The target was a DUF86 domain-containing protein from Chloroflexota. Its site was a mostly helical surface bordered by a short loop, mixing acidic and hydrophobic side chains.

Target sequence: MSKKSPADYLRDLLQELDDIATFTSEGKPGFFTDAKTRKAVIRSYEVIGEIAKRLPDNLRNANPQVDWRKLIGFRDFLAHHYEEVILEFIWDAVDDLPALRATITKMLDDLVVGE

Starting nanobody: QLQLVESGGGLVQAGGSLRLSCTASGRNLDMGWFRQGPGKEREFVARISYLGIVMYYADSVKGRFTISRDNAKNTLYLQMNSLKSEDTAVYYCAASDRRNATDEEDFDSWGKGTRVTVSS

This is the structural model for those sequences.
Amino acid sequence: MSKKSPADYLRDLLQELDDIATFTSEGKPGFFTDAKTRKAVIRSYEVIGEIAKRLPDNLRNANPQVDWRKLIGFRDFLAHHYEEVILEFIWDAVDDLPALRATITKMLDDLVVGE
Amino acid sequence: QLQLVESGGGLVQAGGSLRLSCTASGRNLDMGWFRQGPGKEREFVARISYLGIVMYYADSVKGRFTISRDNAKNTLYLQMNSLKSEDTAVYYCAASDRRNATDEEDFDSWGKGTRVTVSS
């Protein structure tokens, strides 16, 4: 990986989480009826999964409070399933994002302070 | 309002395993396990976010206990391995209607508890 540090990847991940919060700010009915919003949220989840995959193994292993396999695999699931059931699942995942954001923030803080 | 019913407690030898279950009467967000040992205050054991993307454990149980949930059955689990006498406690299931419930005060629904006794 020639360009981005692990800290840069964590900052990018936090940006995507913040973007999803913005995209979903009008609630579930807005999410289900606005195709542009749905595409944006799905794209952000895909980017999050790709970032998680690119993090160093030791960073993921030191933070087992995140189910990294589930987060990474979410991208594959979204890429192969575009049905009404998938939309409910994507919305349900929003309920986990504040806990994920808090965890990623802590990881970034620890990484920066430890340098 | 939300009812939580624990099961699976009992007497087990040190080094043994036990699996606790907690069935909720309805939908909830974060869920967790707390425990209260003899003469002690209730303490955090583990918690899990709604889809299980984030899970936290008390340091005293890391690597030995595993929290999981099955939302189709509204059921929370705690797999307890390598049990020690200090794990003897009444174990309480807790649920929250808020995201990222971290402190005991964030959990607004509680079960009556299930007793776990670990004998030496």

All structures and binding outcomes here were computational predictions, and none came from an assay. Numbering ran sequentially along each chain, without an antibody scheme.

Initially, binder residues 49–53 gathered around target D96, while binder I53 and M55 made backbone hydrogen bonds to the target loop at D67 and Q65. Binder R27 and R99 formed salt bridges with target D95. Each design introduced replacements into the template, meaning the best design so far.

## Design 1

L51I, Y56R and R99E had a negative predicted effect. The pose shifted, and binder I51 lost leucine's contacts with target D96, while binder R56 lost the hydrogen bond to target T103. Binder E99 gained a salt bridge to target K28 but sat near target E88 and D95, probably causing repulsion.

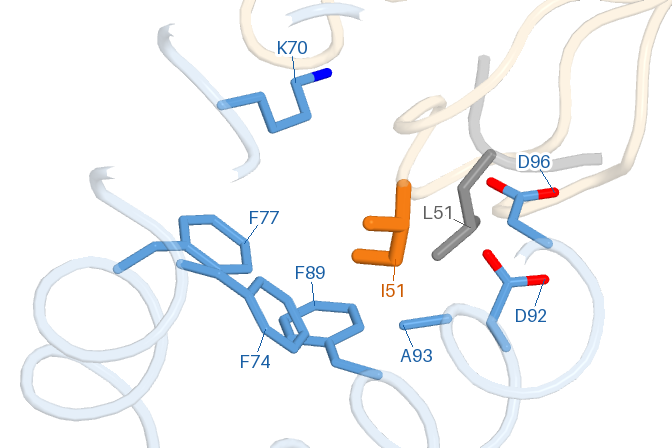
L51I near target K70, F89 and D96, with the old side chain gray, the new one orange and target residues blue. Each close-up shows one of several predicted models, with close polar atoms joined by dashes; the discussion ignores those that don't recur across predictions.

## Design 2

For L51G with R99G, the predicted effect was negative. Glycine has no side chain, so binder G51 kept its backbone hydrogen bonds but gave up packing against target F89, D92, A93 and D96. Binder position 99 also lost its salt bridge.

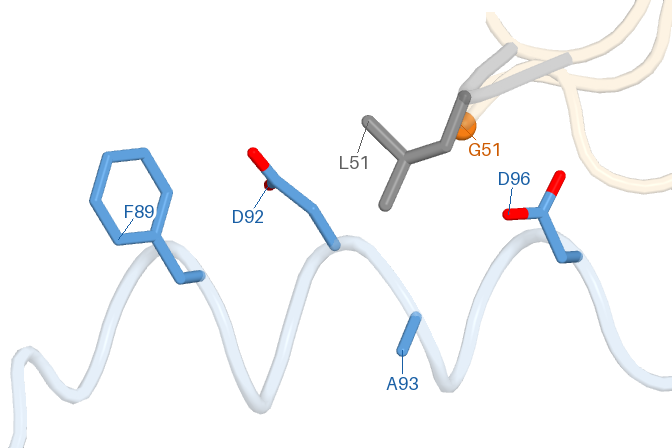
L51G beside target F89, D92, A93 and D96.

## Design 3

Pairing G52E with N100L gave a negative predicted effect. Binder E52 retained the backbone bond to target D96, and binder L100 touched target A99 but no longer P98. Extra negative charge may have suited this acidic region poorly, though the contacts explained little.

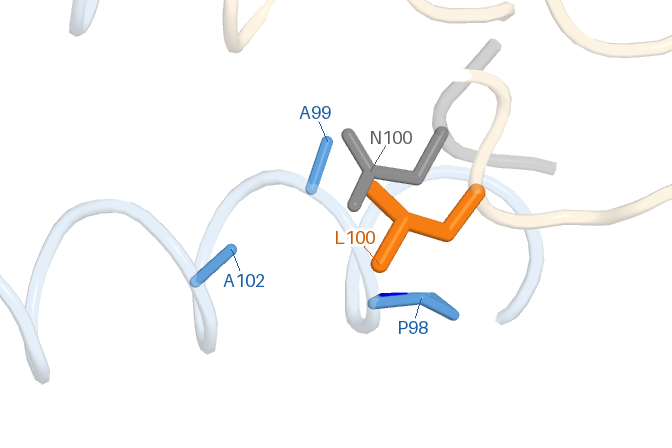
N100L beside target P98, A99 and A102.

## Design 4

The predicted effect of L51K and Y56Q was strongly negative. No reliable pose emerged. Lysine may have been too polar for leucine's place against target F89 and A93, and glutamine may not have reproduced tyrosine's bond to target T103.

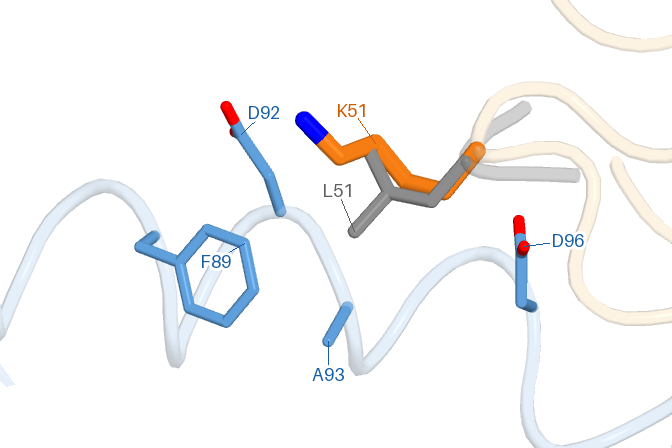
L51K with target F89, D92, A93 and D96.

## Design 5

Y50I and M55L together produced a negative predicted effect. Binder I50 lost tyrosine's contact with target D95, and binder R27 and L29 also let go of that residue. Binder L55 added packing against target Q65, apparently too little to compensate.

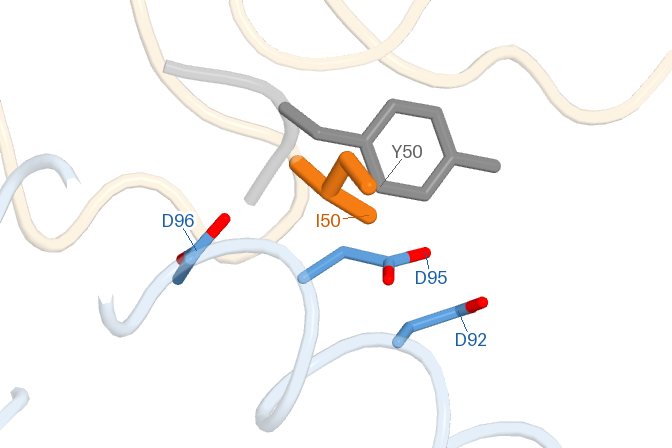
Y50I beside target D92, D95 and D96.

## Design 6

With S49N and M55L, the predicted effect was strongly negative. The binder could not be placed with confidence. Since M55L had allowed a pose in design 5, suspicion fell on asparagine, perhaps too large where serine had hydrogen-bonded to target D96.

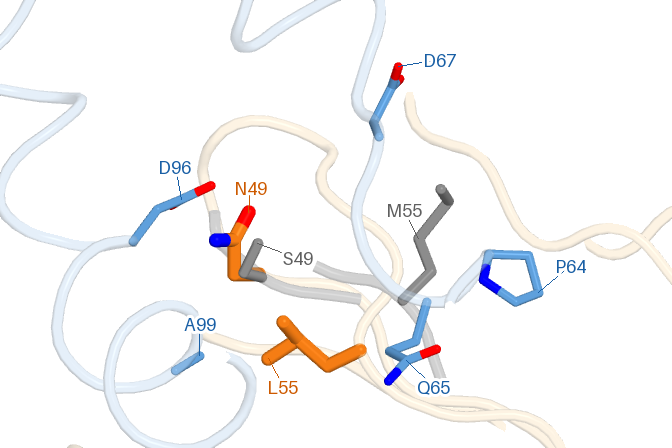
M55L and S49N laid onto the template's pose, near target Q65, D67 and D96.

## Design 7

Combining I53G, M55Y and N100Y had a strongly negative predicted effect. The complex's arrangement became uncertain. Glycine removed the side chain that had rested against target K70, D96 and L100, although either bulky tyrosine could also have contributed.

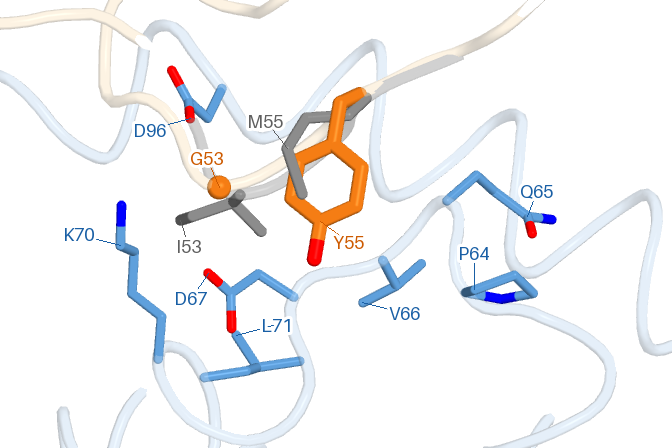
I53G and M55Y laid onto the template's pose, near target Q65, D67, K70 and D96.

## Design 8

L51W, I53V and N100L were negative in predicted effect. Binder W51 reached target L71 and F74 but lost its backbone bond to target D96, and the shorter binder V53 lost isoleucine's packing. Binder Y56 also left target Q65 and T103, suggesting that local gains came at a wider cost.

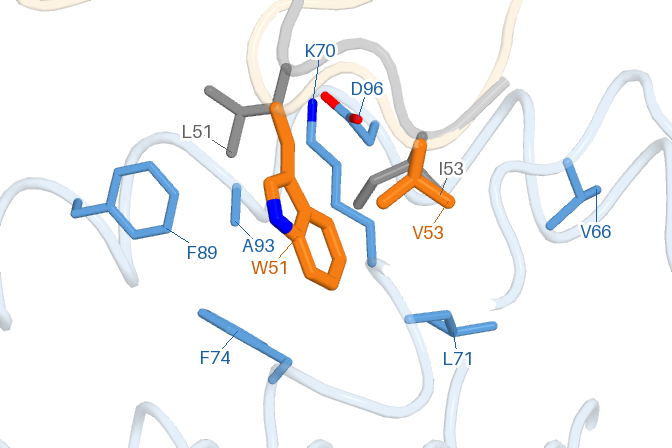
L51W and I53V among target K70, L71, F74, F89 and D96.

## Design 9

For L29V with R99G, the predicted effect was positive, and this design became the template. Binder V29 still lay against target D95, while binder G99 lost the salt bridge and only grazed the surface. These contacts did not explain the gain. They did show that the bridge was dispensable here, making L51G the likelier liability in design 2.

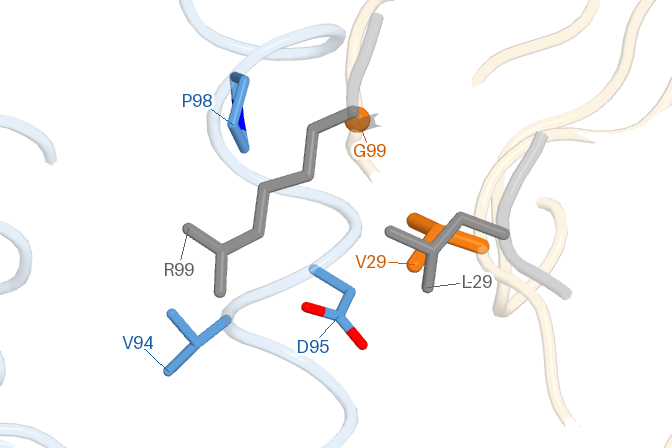
R99G and L29V near target V94, D95 and P98.

## Design 10

L51R and V54T brought a strongly negative predicted effect. No dependable pose was found. Both replacements added polarity where hydrophobic side chains had met the target, leucine at target A93 and valine at target A99 and L100, and burying polar groups was plausibly costly.

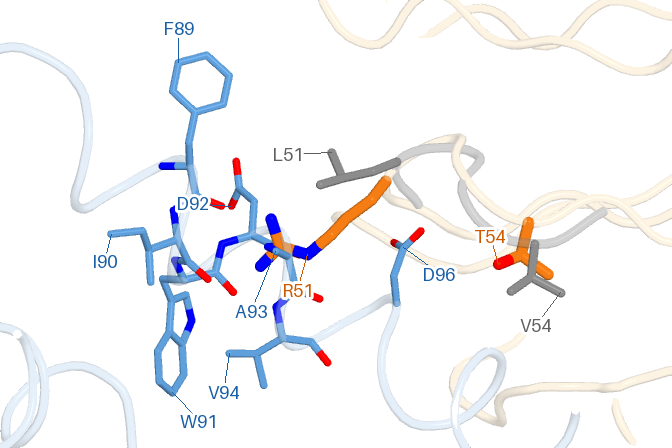
L51R and V54T laid onto the template's pose, near target F89, D92, A93 and D96.

## Design 11

The predicted effect of Y50F with V54T was strongly negative. Placement was again uncertain, although phenylalanine merely lacks tyrosine's hydroxyl and threonine resembles valine in shape. The recurrence of V54T suggested that target A99 and L100 preferred a nonpolar neighbor, but this replacement was never tested alone.

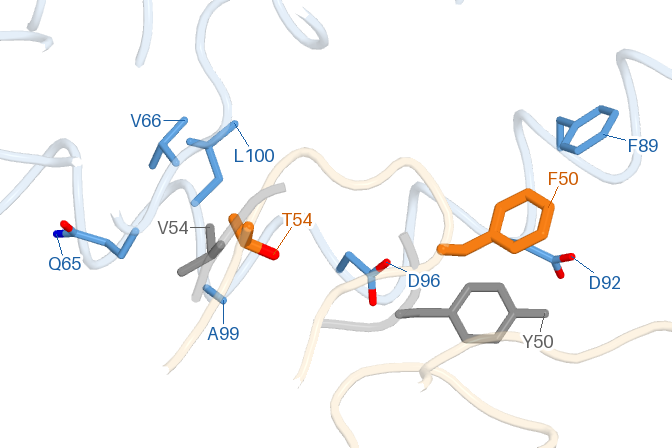
V54T and Y50F with target D92, D96, A99 and L100.

## Design 12

D30I, M55S and N100D had a positive predicted effect, and all three entered the template. Binder I30 made no lasting contact, S55 kept the backbone bond to target Q65, and binder D100 only brushed target P98. A new backbone hydrogen bond between binder G99 and target A99 may have helped, but no single replacement could be credited.

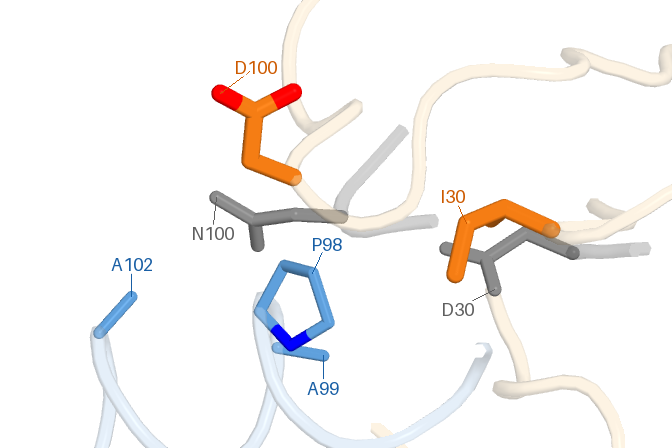
N100D and D30I with target P98, A99 and A102.

## Design 13

With I53L and D103Y, the predicted effect was strongly negative. The pose shifted, and binder L53 traded target K70, L71 and F74 for Q65, V66 and A99, losing its backbone bond to target D67. Binder position 103 had no stable contact before or after, so leucine's different branching was the likelier cause.

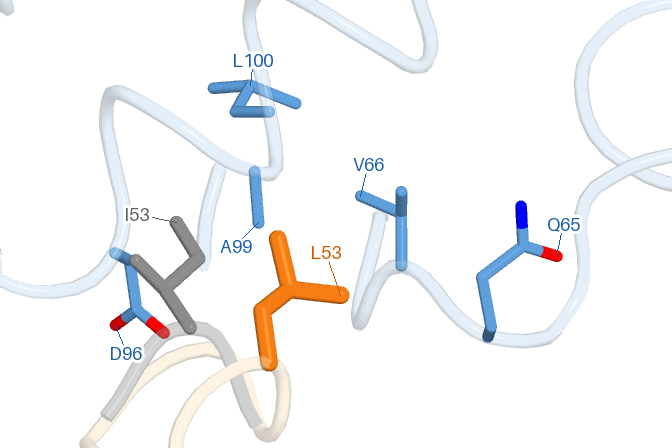
I53L, with the template laid onto the new pose, near target Q65, V66, D96 and L100.

## Design 14

V29A and S49T gave a positive predicted effect and were carried into the template. Binder A29 still touched target D95, and binder T49 preserved serine's hydrogen bond and packing with target D96. Binder D100 also settled against target P98. Threonine's added methyl group may have refined the fit, though the largely unchanged contacts left the cause open.

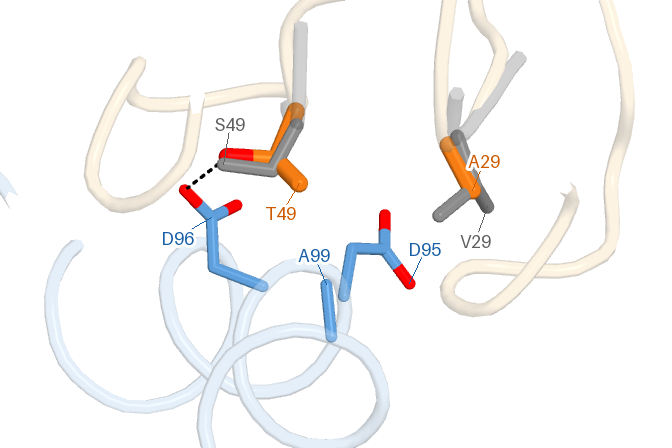
S49T and V29A beside target D95, D96 and A99.

## Design 15

I53L paired with D100N was strongly negative in predicted effect. The binder adopted a different pose, in which its L53 again lost the backbone bond to target D67 and its N100 left target P98. A similar disruption with a different accompanying replacement strengthened the case against leucine.

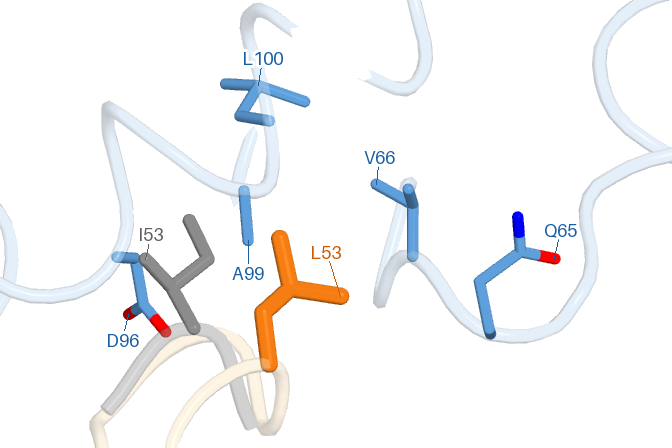
I53L, with the template laid onto the new pose, beside target Q65, V66, A99 and L100.

## Design 16

For T49D and I53Y, the predicted effect was strongly negative. No trustworthy pose was obtained. Aspartate might have been repelled by target D96, and tyrosine might have crowded the space beside target L71 and L100.

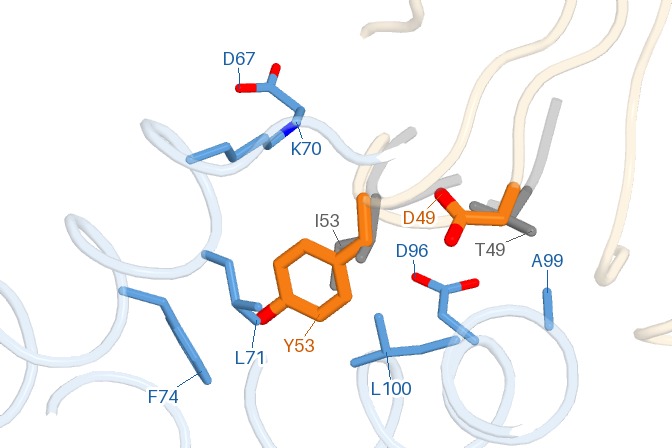
I53Y and T49D laid onto the template's pose, near target D67, L71, D96 and L100.

## What the predictions favored

Design 14 was the best overall, with predicted binding far better than that of the start. It carried L29A, D30I, S49T, M55S, R99G and N100D.

Final sequence: QLQLVESGGGLVQAGGSLRLSCTASGRNAIMGWFRQGPGKEREFVARITYLGIVSYYADSVKGRFTISRDNAKNTLYLQMNSLKSEDTAVYYCAASDRGDATDEEDFDSWGKGTRVTVSS

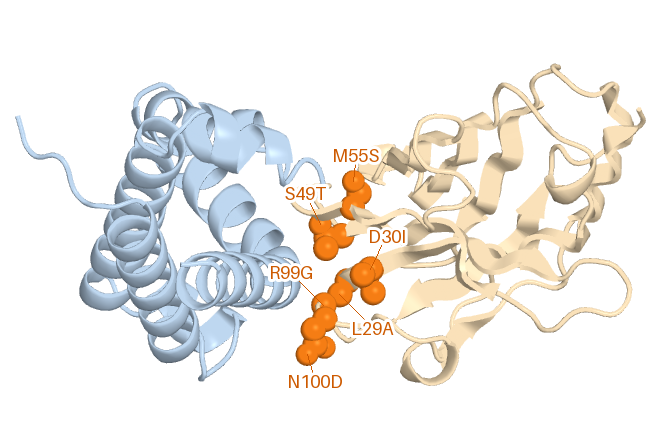
The final complex, with the target pale blue, the binder pale orange and side chains that differ from the start as orange spheres.

Binder residues 49–56 carried the modelled interface, surrounding target D96 with hydrogen bonds and pairing with the target backbone at Q65 and D67. At the edge, binder R27 formed salt bridges with target D92 and D95.

On the binder, the predictions favored a small hydroxyl-bearing side chain at 49, tyrosine at 50 and 56, glycine at 52, and closely fitting hydrophobic residues: leucine at 51, isoleucine at 53 and valine at 54. Small side chains sufficed at 29, 55 and 99.

They disfavored designs with charge or altered shape at 51, any tested replacement at 53, polarity at 54, asparagine at 49, or acidic residues at 49 or 52, close to target D96. Because replacements always came in groups, each of these preferences remained an inference.